The target was a DUF1492 domain-containing protein from Tissierellia.

Target sequence: MNDKQLRKANFKLIELELYCYHENKRELELLRESIVEDTVYQEVSVQSGSTSDITANKAIKLVSSKEILELERRIRGIEEALNIIKLDEEKYRLLKMKYFERKYTDRWIWRELNISDRTFYRWRREIIEVAGSRLGWRV

Starting minibinder sequence: MTEADKLMQELLDLIDEYLDEFLSGEFLKLRREFARLYQAWQKNPNEEVAEEIRELIKEVKKLIKKK

The two are predicted to dock like this:
Amino acid sequence: MNDKQLRKANFKLIELELYCYHENKRELELLRESIVEDTVYQEVSVQSGSTSDITANKAIKLVSSKEILELERRIRGIEEALNIIKLDEEKYRLLKMKYFERKYTDRWIWRELNISDRTFYRWRREIIEVAGSRLGWRV
Amino acid sequence: MTEADKLMQELLDLIDEYLDEFLSGEFLKLRREFARLYQAWQKNPNEEVAEEIRELIKEVKKLIKKK
């Protein structure tokens, strides 16, 4: 894997994280709810469980906790980026229209913002660079 | 360019094409698998990772077609 390919892939991954930010927050709440319910259910079930069943259930919960922590880390990284990007009202407007609302073409957005396509793609790259720095993904 | 690199690029292009579907609740399991595979690919884009990426591509396409 060469560095240029990795940076291109990271760019697309960061875009995906921006696109799915609200879905990720919703999924995090569902995952937290699921683990709480599983914990209560497991306490009732453990009365009859064997040691190997208990060990397997612990391993499954540990994997689930790692997934939740990683999802939390990605959401936090995006939120930190948003706090930085919000300082530039027009870039923040671009971010919301492109990644959160998701109902406009890139061309429609730059015309709505009264900017050139060159400026639009420069601002997109700057947004991705800020988000990447908070996520630890080089672009 | 490894086979894993080519498959990851293919997967990213597929997700971009069907972004709204990929973001839906039906794709939650596949998004979790993607997150795991992306990290594995970054660390070591070996033949095993390539096969897992290929399988994820198949599962994404399969779920899209069921719609």
């Amino acid at each position: 894997m060469n560095d240029k390919q990795l940076r291109k892939a990271n760019f697309k991954l960061i875009e995906l994280e921006l696109y799915c930010y609200h879905e990720n927050k919703r999924e995090l709440e569902l995952l937290r709810e699921s683990i709480v319910e599983d914990t209560v259910y497991q306490e009732v079930s453990v009365q009859s469980g064997s040691t190997s069943d208990i060990t397997a259930n612990k391993a499954i919960k540990l994997v689930s906790s790692k997934e939740i922590l990683e999802l939390e880390r990605r959401i936090r990284g995006i939120e930190e980026a948003l706090n930085i990007i919000k300082l530039d009202e027009e870039k923040y407007r671009l971010l919301k229209m492109k990644y959160f609302e998701r109902k406009y073409t890139d061309r429609w957005i730059w015309r709505e913002l009264n900017i050139s396509d060159r400026t639009f793609y420069r601002w997109r790259r700057e947004i991705i660079e800020v988000a990447g720095s908070r996520l630890g993904w080089r672009v | 360019m490894t086979e894993a690199d080519k498959l990851m690029q293919e997967l990213l292009d597929l997700i971009d094409e069907y972004l709204d579907e990929f973001l839906s609740g039906e794709f939650l399991k596949l998004r979790r698998e993607f997150a795991r595979l992306y990290q594995a690919w970054q660390k070591n884009p070996n033949e095993e990772v390539a096969e897992e990426i290929r399988e994820l591509i198949k599962e994404v396409k399969k779920l899209i077609k069921k719609k």

None of these binders was made or assayed; all structures and binding outcomes are computed predictions.

The Gln39→Glu variant was predicted to bind about as well as the starting design, the initial baseline. In binder helix 3, Gln39 had hydrogen-bonded to target Glu70, whereas glutamate put a like charge beside it. Binder Leu23 also lost contact with target Cys20. These changes apparently cost little, but the mutation was not kept.

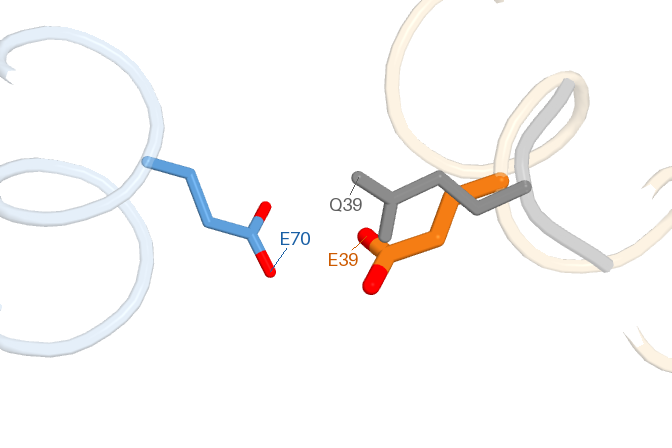
Gln39→Glu beside target Glu70, with the old side chain in gray, the new one in orange and target residues in blue. Here and below, any dashes link polar atoms that lie close in one sampled model; the discussion ignores those that don't recur across predictions.

The predicted affinity with Leu23→Glu trailed the baseline's by a wide margin. Leu23, in helix 2, had nestled against target Tyr19, Cys20, Glu23 and Arg102, and the variant could not be placed reliably on the target. A carboxylate was probably costly to bury there, especially beside another glutamate.

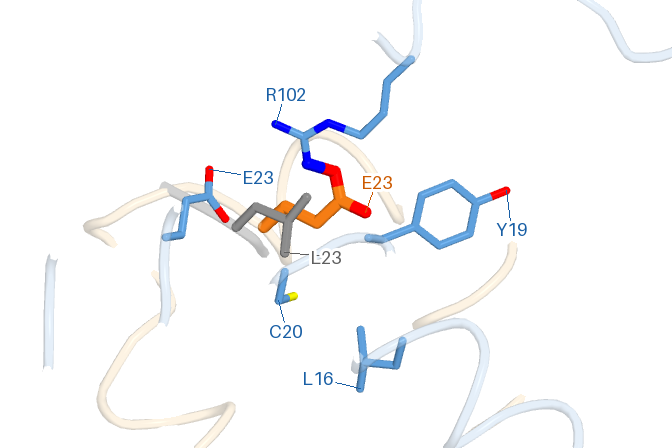
Leu23→Glu with target Leu16, Tyr19, Cys20, Glu23 and Arg102.

Between the baseline and Leu12→Met + Leu23→Trp, the better predicted binder was the baseline, by far. Leu12, in helix 1, had rested against target Ala9 and Lys12. With both leucines replaced, no dependable binding mode emerged. Tryptophan may have been too bulky for the site by target Tyr19, though neither mutation was tried alone.

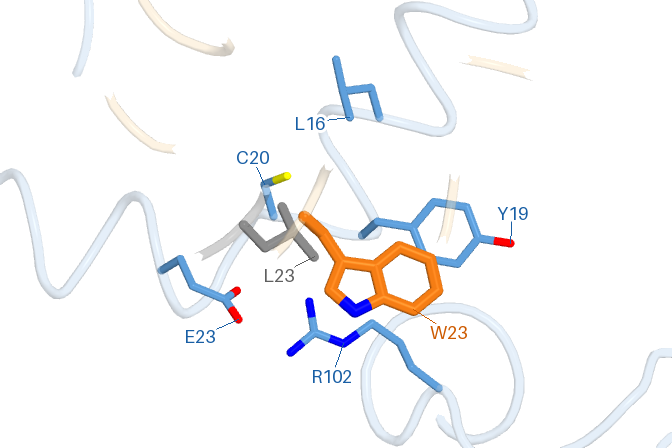
Leu23→Trp with target Leu16, Tyr19, Cys20, Glu23 and Arg102.

The Leu12→Arg + Phe34→Val variant was modelled as engaging the target much less strongly than the baseline, and its placement was uncertain. Phe34, in helix 3, had covered target Leu13 and Leu16. Valine may have been too short to reach them, and arginine may have been repelled by target Lys12.

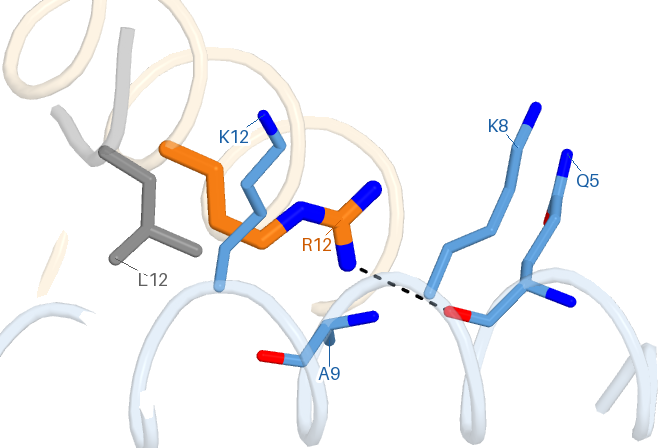
Leu12→Arg with target Gln5, Lys8, Ala9 and Lys12.

For Gln9→Phe, the computed outcome against the baseline was a gain. Gln9, in helix 1, had no lasting partner, while phenylalanine lay against target Met1, Gln5 and Ala9. The added nonpolar contact probably outweighed the loss of binder Met1's contact with target Gln5. This variant became the baseline.

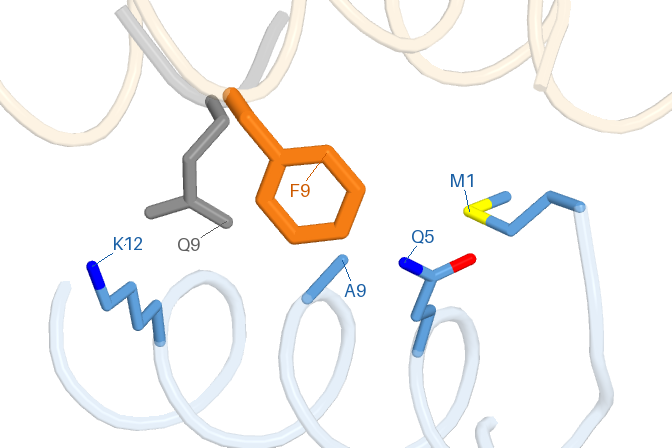
Gln9→Phe with target Met1, Gln5, Ala9 and Lys12.

With Leu12→Glu, the binder was expected to grip the target far more loosely than the baseline did. Leucine's packing against target Ala9 and Lys12 gave way to a poorly defined complex. Even with a lysine nearby, an acid was no substitute, which suggested that this position relied on nonpolar contact with the alanine and the lysine's hydrocarbon stem.

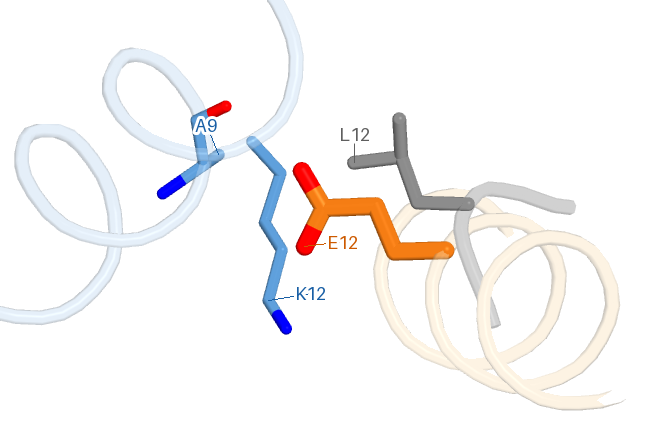
Leu12→Glu with target Ala9 and Lys12.

Set against the baseline, Gln39→His + Trp41→Leu was predicted to bind much more weakly. His39 leaned on target Trp137 in place of the hydrogen bond to target Glu70. Also in helix 3, Trp41 had spanned target Met1, Leu6 and Ala9, but leucine only grazed that methionine. Since position 39 had tolerated glutamate, losing the large ring was the likelier cause, though this was not isolated.

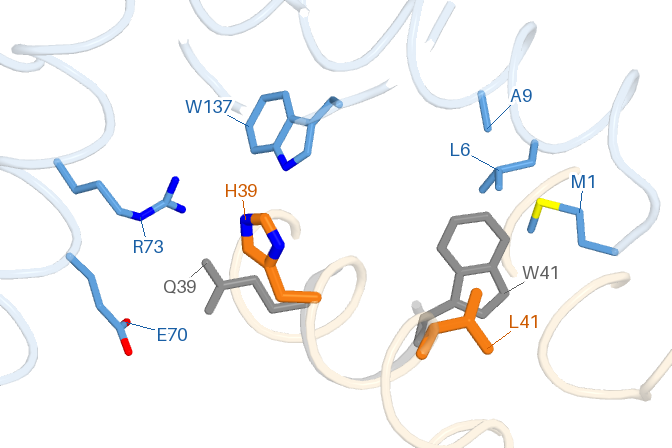
Gln39→His + Trp41→Leu with target Met1, Leu6, Ala9, Glu70, Arg73 and Trp137.

The computed affinity of Leu19→Ala + Phe34→Ile fell far short of the baseline's. Ala19, in helix 2, lost leucine's hold on target Tyr19, and Ile34 scarcely reached target Leu13 and Leu16. Binder Phe22 and Gln39 also let go of target Leu16 and Glu70, respectively. A new salt bridge from binder Asp16 to target Lys12, and packing of binder Tyr38 against target Asn10, apparently could not offset the thinner hydrophobic contact.

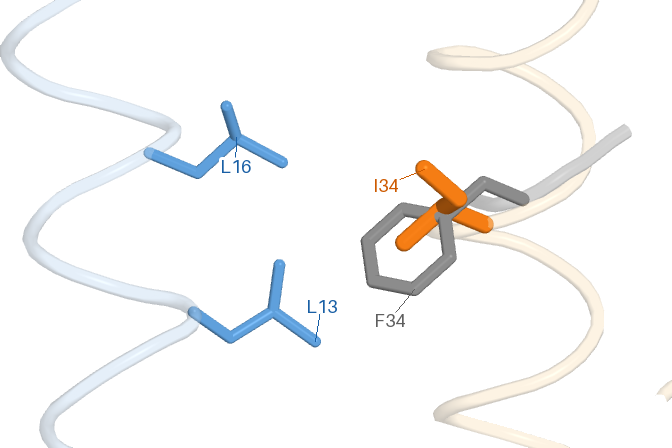
Phe34→Ile with target Leu13 and Leu16.

Of the baseline and the Phe22→Arg variant, the predictions strongly preferred the baseline. Phe22, in helix 2, had pressed against target Leu16, and with arginine no convincing complex was found. A charged group was presumably a poor partner for that leucine.

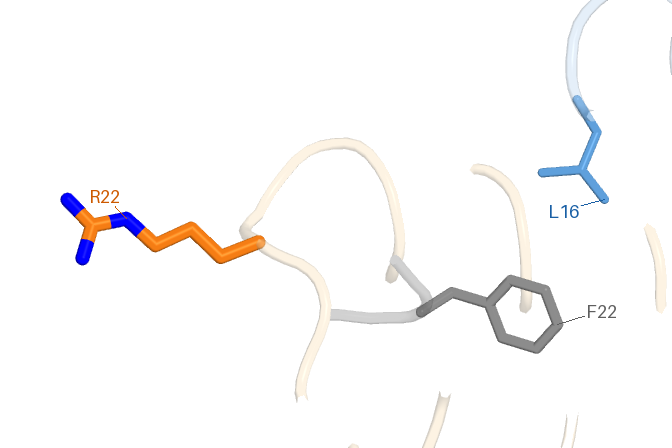
Phe22→Arg near target Leu16, with the variant superimposed on the earlier design's pose.

Leu12→Ile + Phe22→Leu was predicted to engage the target far less strongly than the baseline. Ile12 still met target Ala9 and Lys12, but Leu22 no longer held target Leu16, and binder Leu23 slipped off target Tyr19. This pointed to the missing ring at position 22, although isoleucine's poorer fit to a helix could also have contributed.

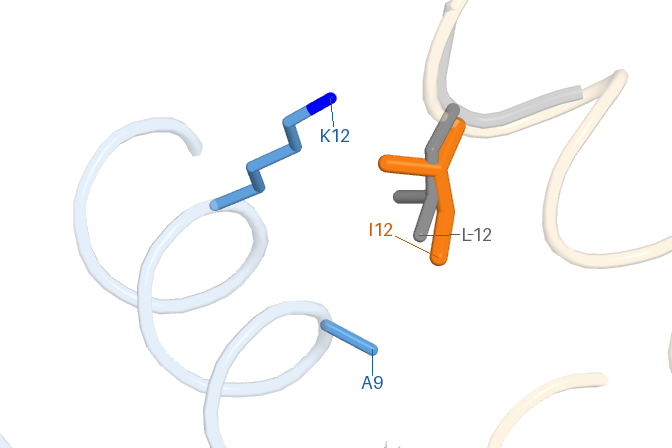
Leu12→Ile with target Ala9 and Lys12.

The modelled outcome for Arg31→Lys was a loss relative to the baseline. Arg31, in helix 3, had only brushed target Cys20 and Glu23. Lysine packed against target Cys20, hydrogen-bonded to target Asn24 and formed a salt bridge with target Glu27. These seemingly better contacts did not explain the result.

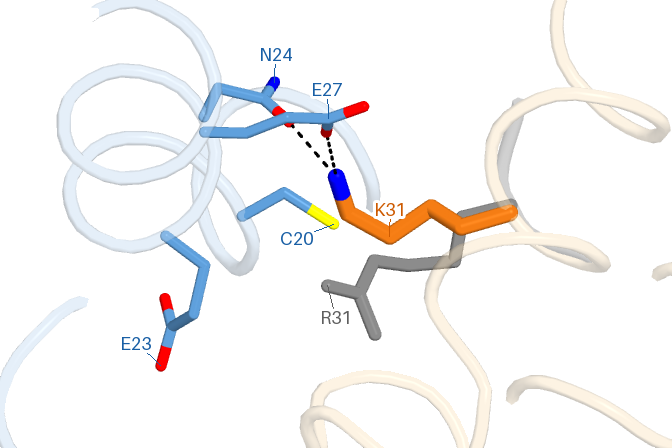
Arg31→Lys with target Cys20, Glu23, Asn24 and Glu27.

Once Leu23→Phe was made, the predicted grip was much looser than the baseline's. Leucine had fitted among target Tyr19, Cys20 and Arg102, whereas the variant had no well-defined place on the target. Being hydrophobic was evidently not enough here, and the rigid ring was probably too large or the wrong shape.

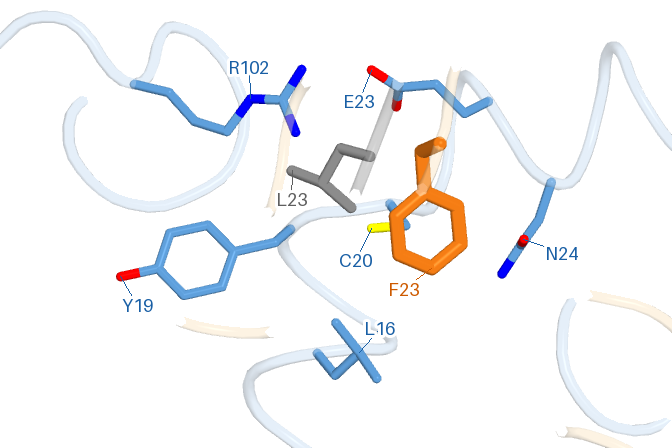
Leu23→Phe with target Leu16, Tyr19, Cys20, Glu23, Asn24 and Arg102.

Compared with the baseline, Leu12→Met + Phe22→Arg was computed to bind far more weakly. The old residues had contacted target Ala9, Lys12 and Leu16, but the new complex was too uncertain to interpret. Phe22→Arg had done similar damage alone, so little could be concluded about methionine.

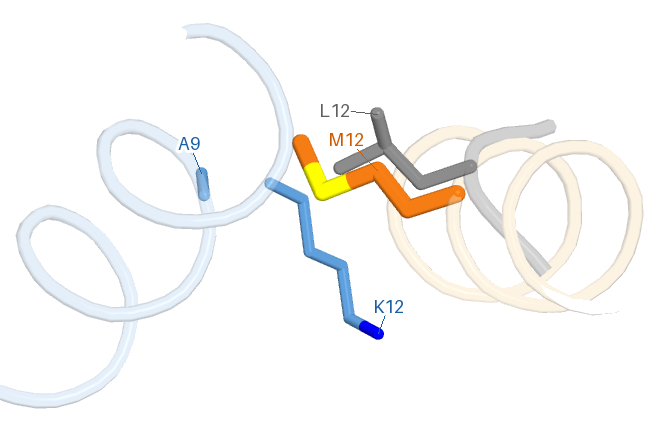
Leu12→Met with target Ala9 and Lys12.

The affinity predicted for Arg32→Trp roughly equalled the baseline's. In helix 3, Arg32 had formed salt bridges with target Glu27 and Glu67. Tryptophan instead lay across target Leu31, Glu67 and Leu71, while binder Arg31 took over the bridge to target Glu27. The exchange seemed to balance out, and Arg32 was retained.

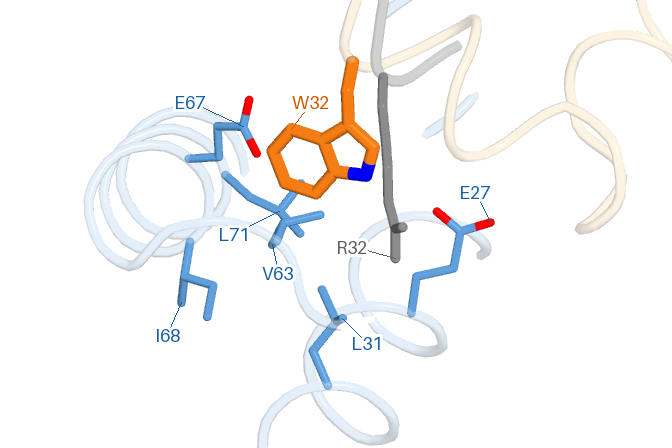
Arg32→Trp with target Glu27, Leu31, Val63, Glu67, Ile68 and Leu71.

Between Phe9→Gln + Gln42→Arg and the baseline, the baseline was much the better predicted binder. The restored Gln9 merely skimmed target Met1 and Gln5. In helix 3, Arg42 gave up glutamine's hydrogen bond to target Asn10 for glancing contact with target Leu6, Asn10 and Trp137, and binder Gln39 lost its bond to target Glu70. Undoing the earlier gain probably explained some of the drop, leaving arginine's share unclear.

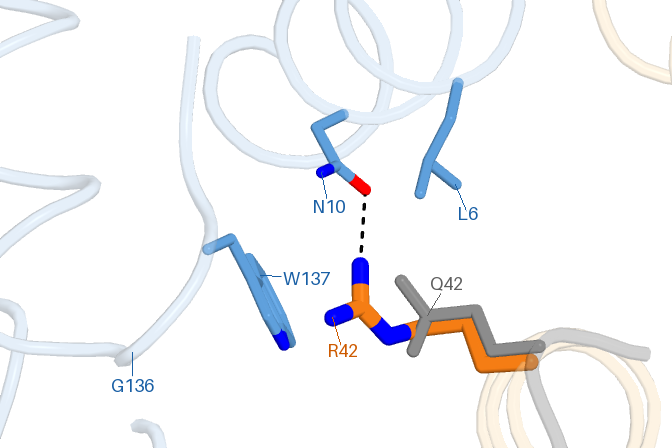
Gln42→Arg with target Leu6, Asn10, Gly136 and Trp137.

The Tyr38→Leu variant was modelled as engaging the target more strongly than the baseline. Tyr38, in helix 3, had hydrogen-bonded to target Asn10 and touched target Leu13. Leucine kept the latter contact and added target Trp137, suggesting that nonpolar fit mattered more here than the hydroxyl did. Elsewhere, binder Met1, Phe9 and Leu12 gained target Gln5, Lys8 and Leu13, respectively, while binder Trp41 lost target Leu6 and binder Gln42 lost its bond to target Asn10. The variant became the baseline, with Phe9 retained.

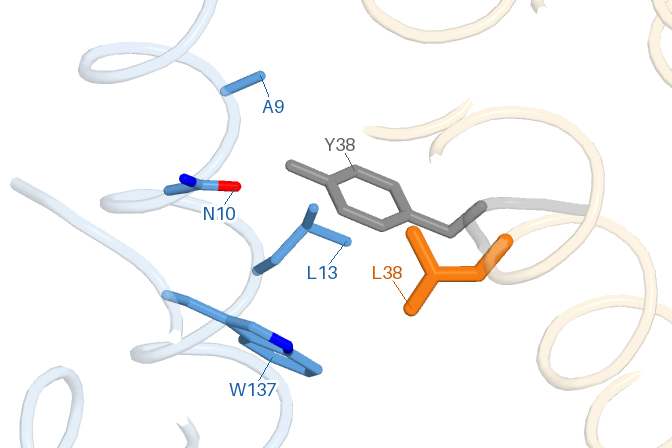
Tyr38→Leu with target Ala9, Asn10, Leu13 and Trp137.

For Asp20→Glu + Trp41→Tyr, the predicted result was a gain over that baseline. Glu20, in helix 2, preserved aspartate's salt bridge to target Arg102. Trp41 had by then been resting only on target Met1, whereas tyrosine settled against target Leu6 and Ala9. Binder Asp5 moved from target Met1 to Gln5, binder Phe9 reached target Lys12, and binder Leu23 traded target Tyr19 for Glu23. The smaller ring may have seated better, but neither mutation could be credited alone. Both were carried forward.

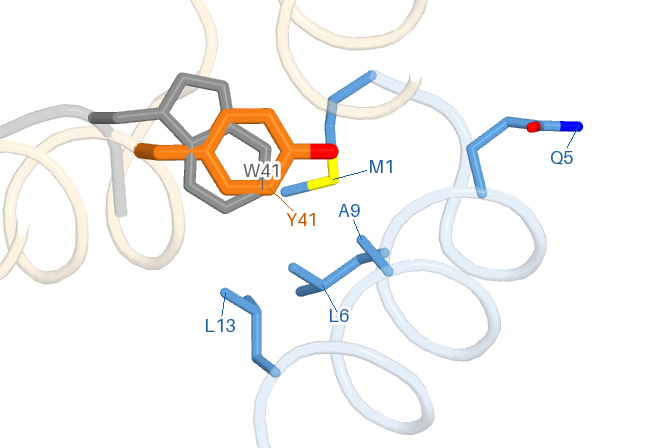
Trp41→Tyr with target Met1, Gln5, Leu6, Ala9 and Leu13.

With Leu23→Ile, the binder was expected to hold the target more loosely than the new baseline did. Isoleucine kept target Glu23 and Arg102 but swapped target Cys20 for Tyr19, and binder Gln42 gained a hydrogen bond to target Trp137. Branching next to the backbone may have suited the site, or the helix, less well than leucine's shape.

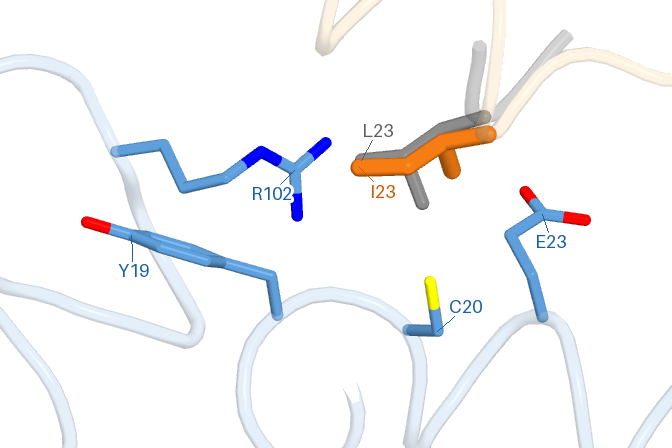
Leu23→Ile with target Tyr19, Cys20, Glu23 and Arg102.

The best design overall carried Gln9→Phe + Asp20→Glu + Tyr38→Leu + Trp41→Tyr. It was predicted to bind far better than the starting design, with a confidently modelled interface.

Final sequence: MTEADKLMFELLDLIDEYLEEFLSGEFLKLRREFARLLQAYQKNPNEEVAEEIRELIKEVKKLIKKK

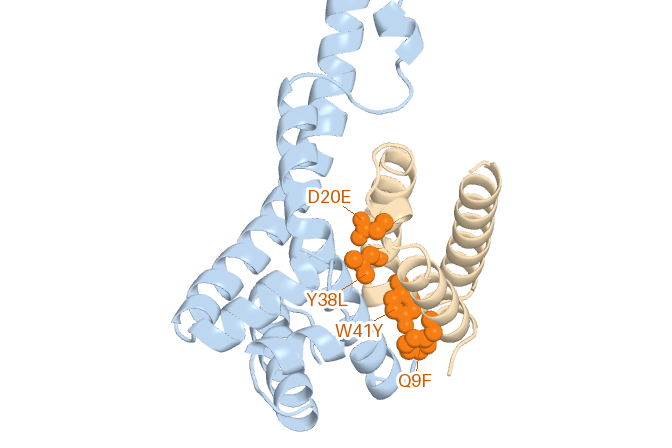
The whole final complex, with the target in pale blue, the binder in pale orange and side chains that differ from the start as orange spheres.

The predictions favored a broad nonpolar face along the target's helical stretch from Gln5 to Glu23. Binder Phe9 covered target Lys8, Ala9 and Lys12, and binder Leu12, Ile15, Leu19, Phe22 and Phe34 continued the face over target Leu13, Leu16 and Tyr19. Leucine was preferred to every alternative tried at binder position 23, and to tyrosine at 38. Paired mutations suggested, less firmly, keeping aromatic rings at 22, 34 and 41.

Around this face, binder Asp13, Glu20, Arg32 and Arg36 paired with the opposite charges of target Lys12, Arg102, Glu27 and Glu67, respectively, and binder Gln39 and Gln42 supplied hydrogen bonds. Positions 32 and 39 each tolerated a substitution, while extra polar contacts at 31 brought no predicted benefit. The predictions argued most clearly against putting charge at binder positions 12, 22 or 23, placing a ring at 23, and trimming the side chains that reached target Leu16.